User: The target is the translation initiation factor 5a-like protein from Vairimorpha: MAKFVQFNHEEVPRKLLKSGQYIKIDENGSSKYSKIDKIDSVKTGKHGSAKTIVESKDIPNNATRFVTLTTDDTAVVVKMVKVTTKLIDFVDGSIITIKDENNNFIEFYVDTEMSEQDKEKIQDTLDAYPDCEEFDFVFRALPGYYKVDSIKPARNL

The starting nanobody, numbered sequentially along its chain, is: QVQLVESGGGLVQAGGSLRLSCAASGRTLLRYTIGWFRQAPGKEREIVGAIRWPTGSTYYADSVRGRVTISRDYAQNTVYLQMNSLKPEDTAVYYCAAARPRGRDTTIRVDEVAYWGQGTQVTVSS

Expert: All the structures and binding effects discussed here are computed predictions, not measurements.

User: What does G103I do in the binder's CDR3?

Expert: It ranks worse than the starting design. G103 makes a backbone hydrogen bond to target D92. Isoleucine keeps that bond and rests against target D92 and I95, while binder R52 gains a salt bridge to target D89. These added contacts do not explain the decline.

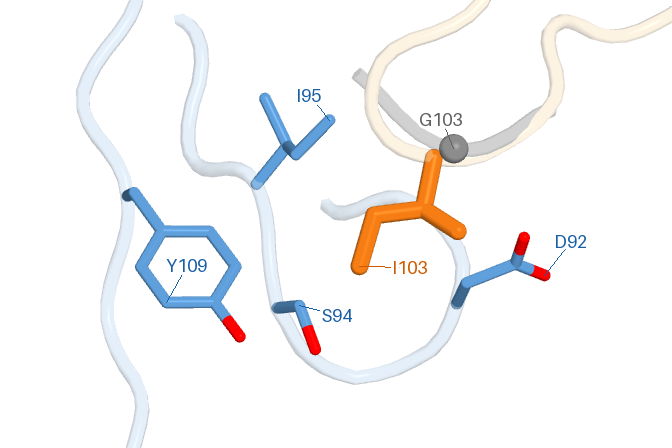
G103I is shown near target D92, S94, I95 and Y109, with the old side chain gray, the new one orange and target residues blue. Here and below, any dashes link polar atoms that lie close in one sampled model; the discussion ignores those that don't recur across predictions.

User: What about R100N in the same loop?

Expert: Predicted binding is far weaker. R100 forms a salt bridge with target D89, and with asparagine the binder has no reliable placement. A short, neutral amide probably cannot replace arginine's reach and charge.

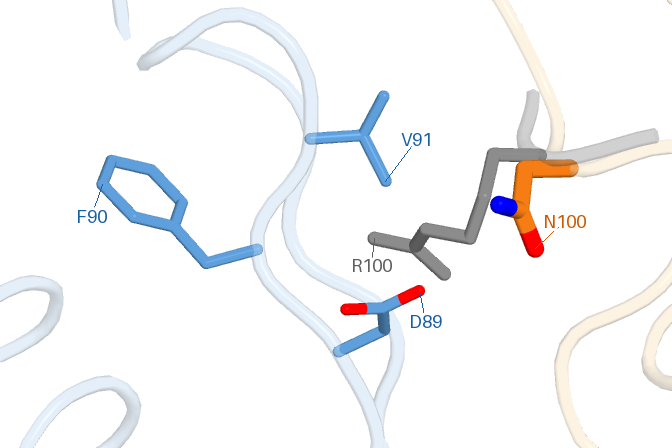
R100N is shown with target D89, F90 and V91.

User: How does P54F/G103V fare?

Expert: The calculation strongly disfavors it. P54, in CDR2, lies against target T97 and F105, and G103 bonds to target D92, but the candidate's binding geometry is uncertain. Both mutations add bulk, and neither can be blamed alone.

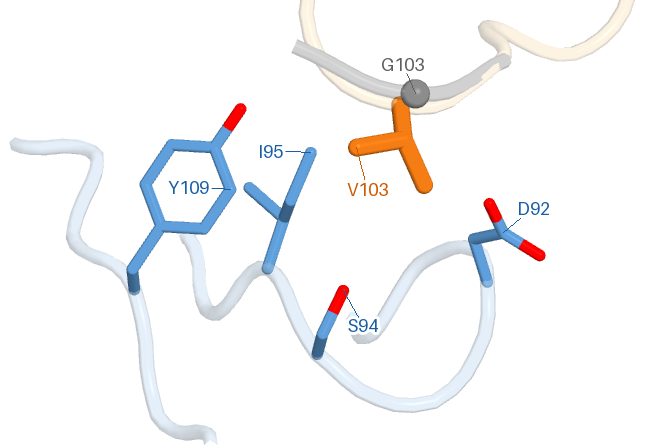
G103V is shown with target D92, S94, I95 and Y109.

User: And G103Y?

Expert: It is predicted to diminish binding. The backbone bond to target D92 disappears, and tyrosine only grazes target I95. Binder framework residue Y74 also loses contact with target F105, so the large ring may shift how the binder sits.

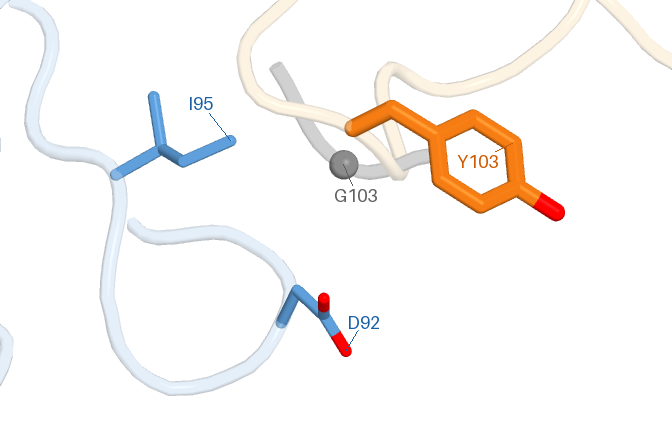
G103Y appears beside target D92 and I95.

User: What happens with R31A/R104S?

Expert: This candidate ranks far worse. In CDR1, R31 hydrogen-bonds to the backbone of target I88, C132 and E133 and contacts D89, while R104 in CDR3 leans on target Y109. Without these two arginines, no convincing complex emerges. Losing long, positive side chains plausibly hurts on this acidic surface, though their effects are not separated here.

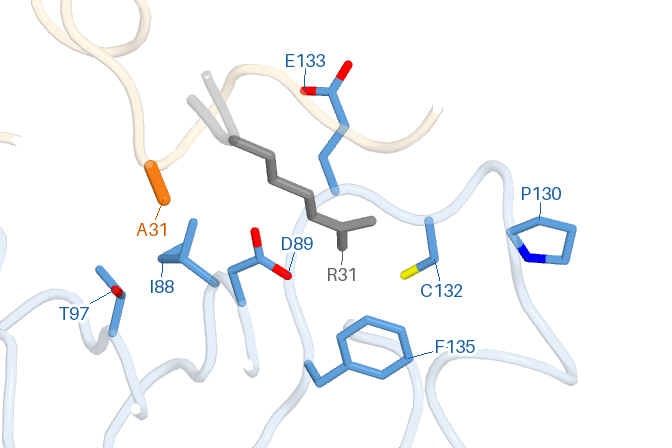
R31A is shown with target I88, D89, T97, P130, C132, E133 and F135.

User: What does G103D do?

Expert: It is predicted to be neutral, so the starting sequence remains the working design. Aspartate gives up the backbone bond to target D92 and just brushes I95. This suggests that neither glycine nor that bond is indispensable.

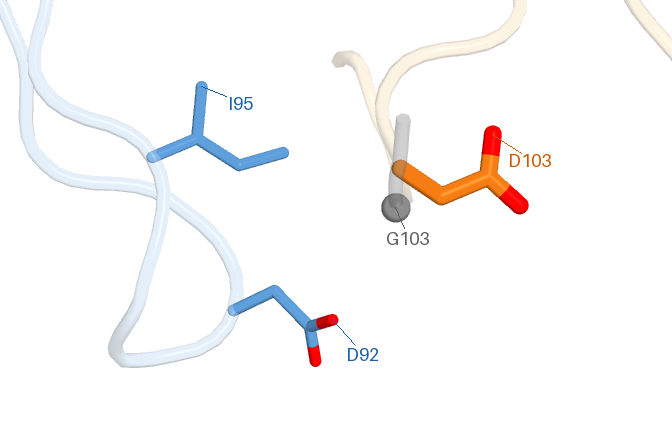
G103D appears beside target D92 and I95.

User: How about P54A/R102P?

Expert: Predicted binding is much weaker, with no dependable pose. P54 normally contacts target T97 and F105, whereas R102 in CDR3 only skims target V91 and D92. Removing one proline and adding another could reshape either loop.

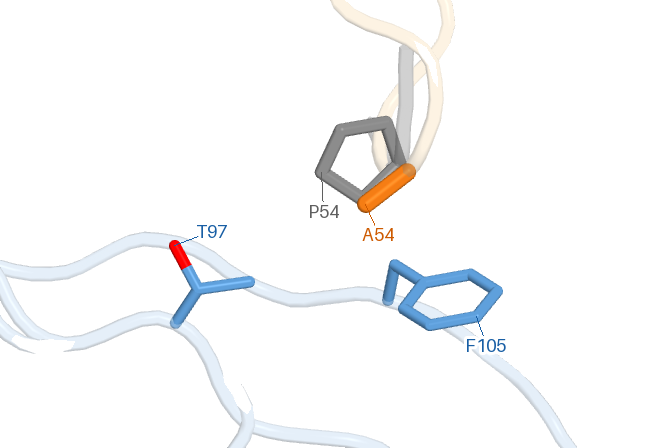
P54A is shown with target T97 and F105.

User: What is the effect of W53F in CDR2?

Expert: It is predicted to boost binding, and this candidate becomes the working design. Neither tryptophan nor phenylalanine touches the target consistently, so direct contacts do not explain the gain. The smaller ring might help CDR2 settle, with binder R52 and P54 meeting the target on either side.

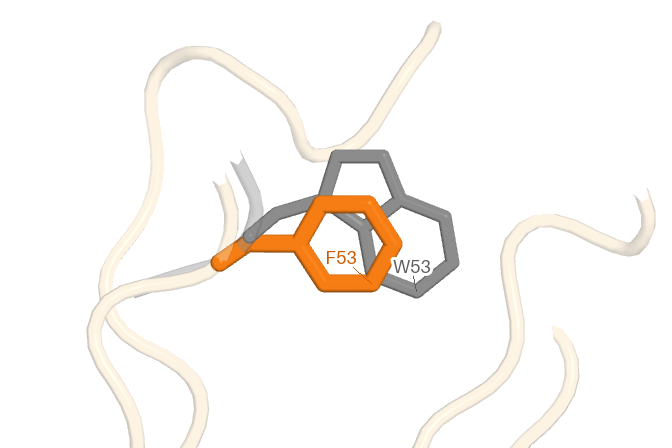
W53F is shown with no target residue close enough to draw.

User: What does L30Q/P101I do on that background?

Expert: It ranks better, and both mutations join W53F in the working design. In CDR1, glutamine keeps leucine's contact with target F105, also lies against I88 and hydrogen-bonds to the E133 backbone. Binder T28 gains a hydrogen bond to target E133 too. In CDR3, I101 touches target V91 more lightly than proline does, while binder R52 loses its packing against target E107, and binder P54 loses target T97.

Glutamine may suit this spot because its carbon stem can meet hydrophobic residues while its amide reaches polar backbone. Still, neither mutation appears alone, so the gain belongs to the pair.

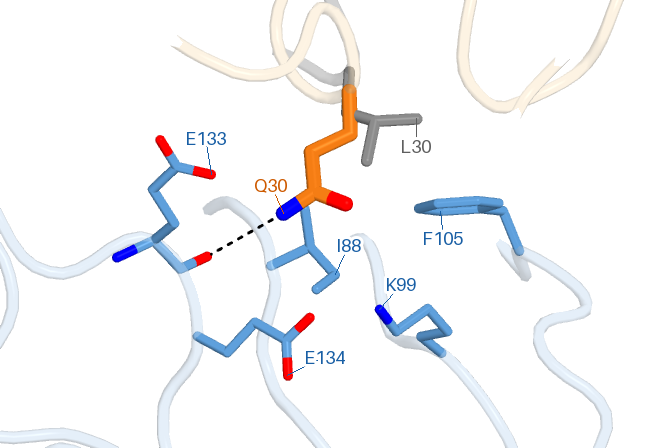
L30Q is shown with target I88, K99, F105, E133 and E134.

User: How does R100S compare?

Expert: It ranks far below the working design. The salt bridge to target D89 is lost, and serine finds no lasting contact in its place. As with asparagine, polarity alone seems a poor substitute for a long, charged side chain.

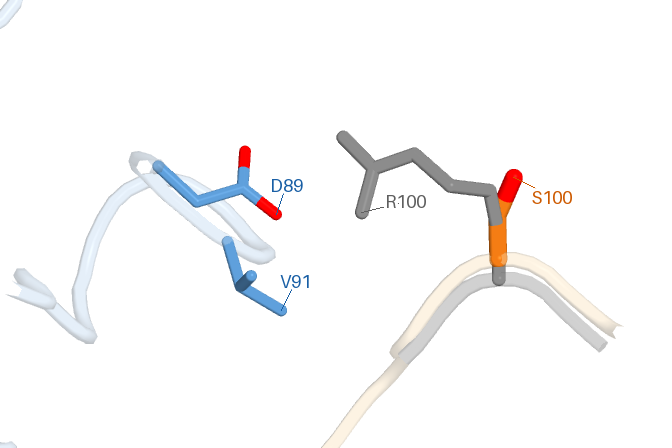
R100S appears beside target D89 and V91.

User: What about T28D/R104K?

Expert: The pair is predicted to be strongly deleterious. T28 in CDR1 touches and hydrogen-bonds to target E133, whereas aspartate puts a like charge beside it. In the working design, R104 contacts target Y109 and forms a salt bridge with D111, but lysine keeps only Y109. Binder G103 also loses its bond to target D92. Repulsion and lost bonds could both contribute.

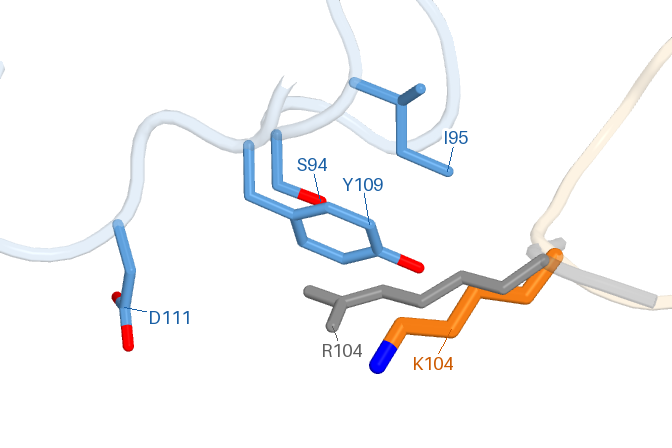
R104K is shown with target S94, I95, Y109 and D111.

User: And R52A in CDR2?

Expert: Predicted binding is far weaker. R52 forms a salt bridge with target E107, which alanine cannot make, and the candidate has no trustworthy placement. That charge pair probably helps anchor CDR2.

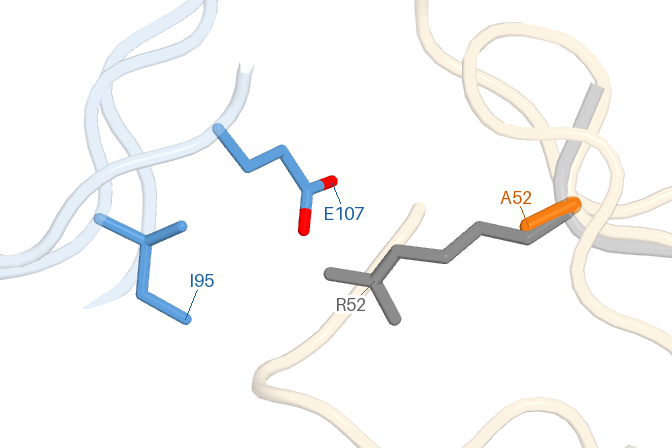
R52A is laid onto the earlier design's pose, beside target I95 and E107.

User: What comes of R100V/R102G?

Expert: It is heavily disfavored by the calculation, and its pose is unresolved. The mutations remove both the arginine that pairs with target D89 and the one that grazes target V91 and D92. The single R100 mutations suggest that losing the first could be enough, leaving the effect of R102G unknown.

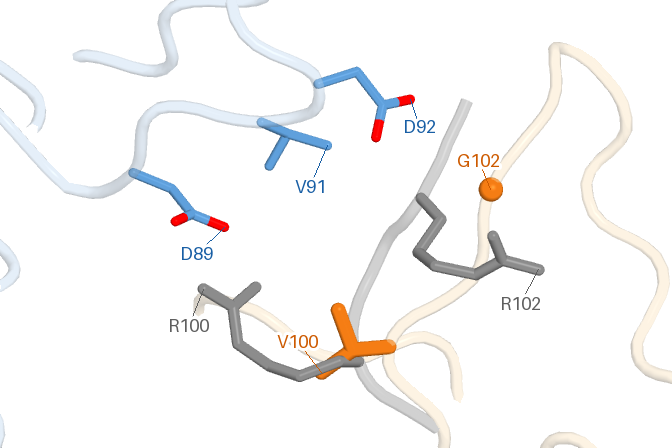
R100V/R102G is laid onto the earlier design's pose, beside target D89, V91 and D92.

User: What does P54Y do?

Expert: It ranks much worse. Proline sits against target F105, but with tyrosine no clear binding arrangement is found. Although aromatic rings can stack, this position may lack the room or depend on proline's constrained backbone.

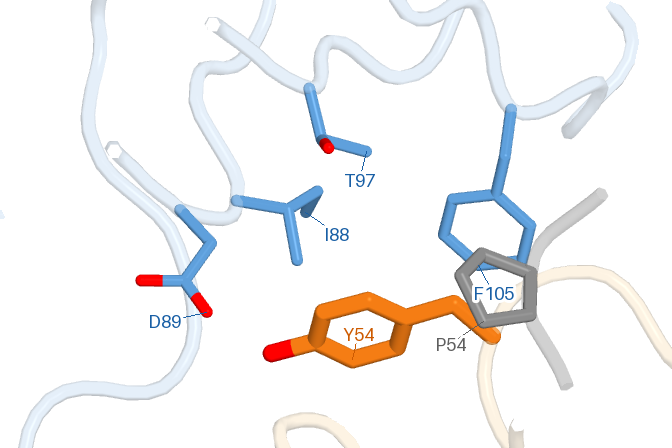
P54Y is shown with target I88, D89, T97 and F105.

User: How does P54I/I101E fare?

Expert: It is predicted to diminish binding sharply, with no reliable pose. Isoleucine replaces the proline touching target F105, and glutamate replaces a residue just reaching target V91. An altered CDR2 shape or extra negative charge near the acidic site could be responsible.

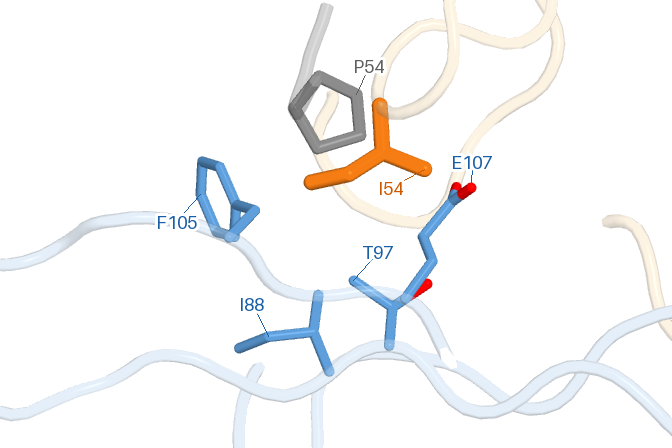
P54I is shown with target I88, T97, F105 and E107.

User: What about R100I/R104K?

Expert: The calculation strongly disfavors this candidate and cannot place it with confidence. Isoleucine cannot reproduce R100's salt bridge to target D89, and lysine may not match R104's hold on target Y109 and D111. Since R100 changes too, the cost of lysine itself remains unclear.

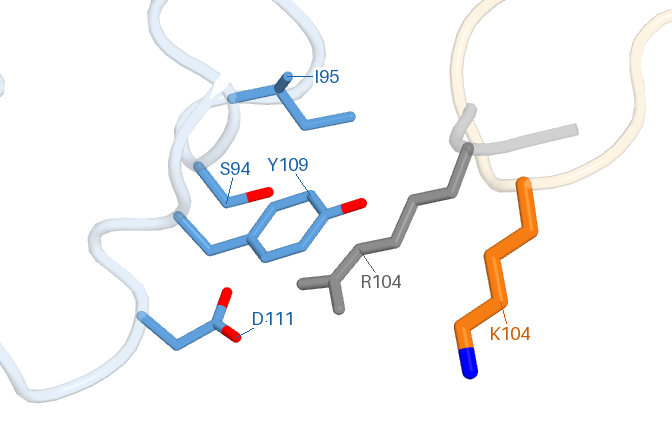
R104K is laid onto the earlier design's pose, beside target S94, I95, Y109 and D111.

User: What does G103I do in the current working design?

Expert: Here it ranks far worse. The backbone bond to target D92 persists, and isoleucine adds contacts with target I95 and Y109, so the contacts again fail to explain the result. Since tyrosine is also disfavored while aspartate is tolerated, a large hydrophobic side chain may distort this part of CDR3.

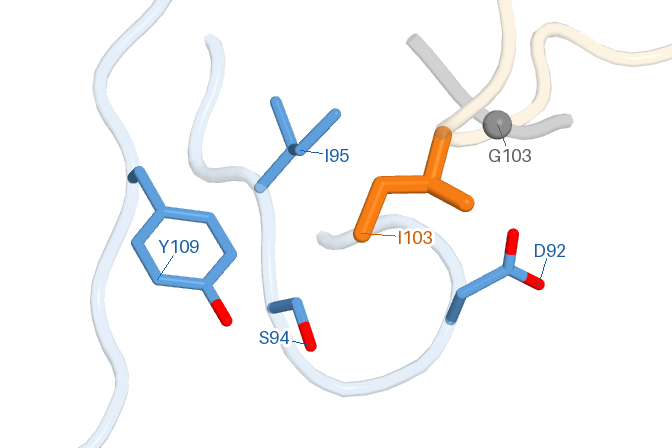
G103I is shown with target D92, S94, I95 and Y109.

User: And R31T in CDR1?

Expert: It is predicted to be highly deleterious, leaving the binding geometry uncertain. In the working design, R31 hydrogen-bonds to the backbone of target I88 and C132 and rests against D89. Threonine is probably too short to span those sites, and it lacks arginine's multiple hydrogen-bond donors.

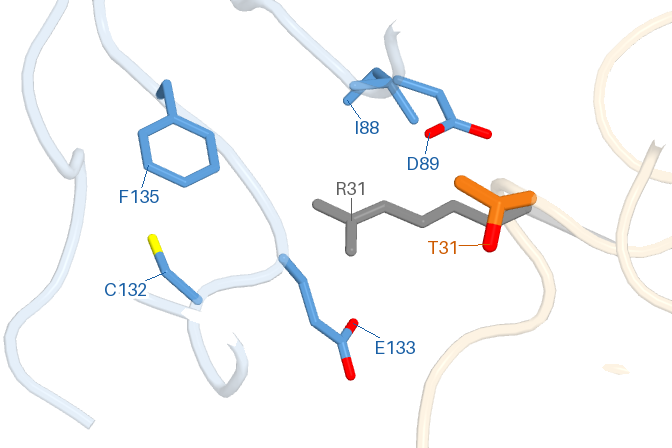
R31T is laid onto the earlier design's pose, beside target I88, D89, C132, E133 and F135.

User: Which design ranks best overall?

Expert: The L30Q/W53F/P101I design does. Its predicted binding is far stronger than that of the starting nanobody, and its interface is modelled with moderate confidence. Its sequence is: QVQLVESGGGLVQAGGSLRLSCAASGRTLQRYTIGWFRQAPGKEREIVGAIRFPTGSTYYADSVRGRVTISRDYAQNTVYLQMNSLKPEDTAVYYCAAARIRGRDTTIRVDEVAYWGQGTQVTVSS

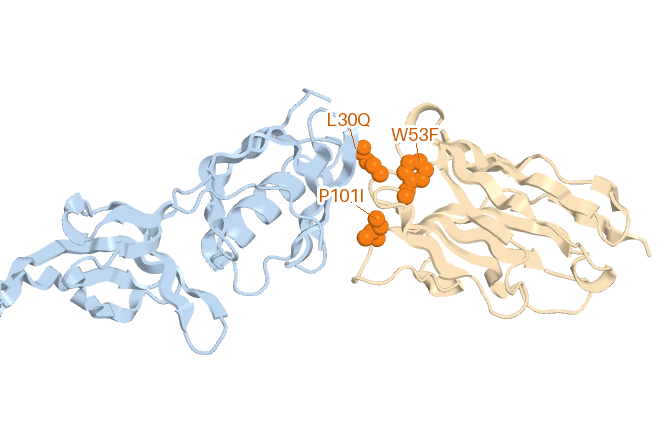
The whole final complex is shown with the target pale blue, the binder pale orange and the side chains of L30Q/W53F/P101I as orange spheres.

User: What does this target want from a binder?

Expert: The predictions favor long, positive side chains facing its acidic residues and exposed backbone. Single mutations give the clearest support to three binder arginines: R31 on the backbone of target I88 and C132, R52 with target E107, and R100 with target D89. Binder R104 reaches target Y109 and D111, though the evidence for it comes only from paired mutations.

Around target F105, the favored design uses a compact proline at binder position 54, together with Y74 and Q30. Binder Q30 and T28 also offer uncharged hydrogen-bonding groups to target E133. Phenylalanine is preferred to tryptophan at binder position 53, and Q30 and I101 are supported as a pair.

The calculations argue against shortening the anchoring arginines, replacing binder P54 with a large ring, or putting large hydrophobic residues at binder position 103, even when they add contacts. Acidic residues at binder positions 28 and 101 are also suspect, although each appears only alongside another mutation.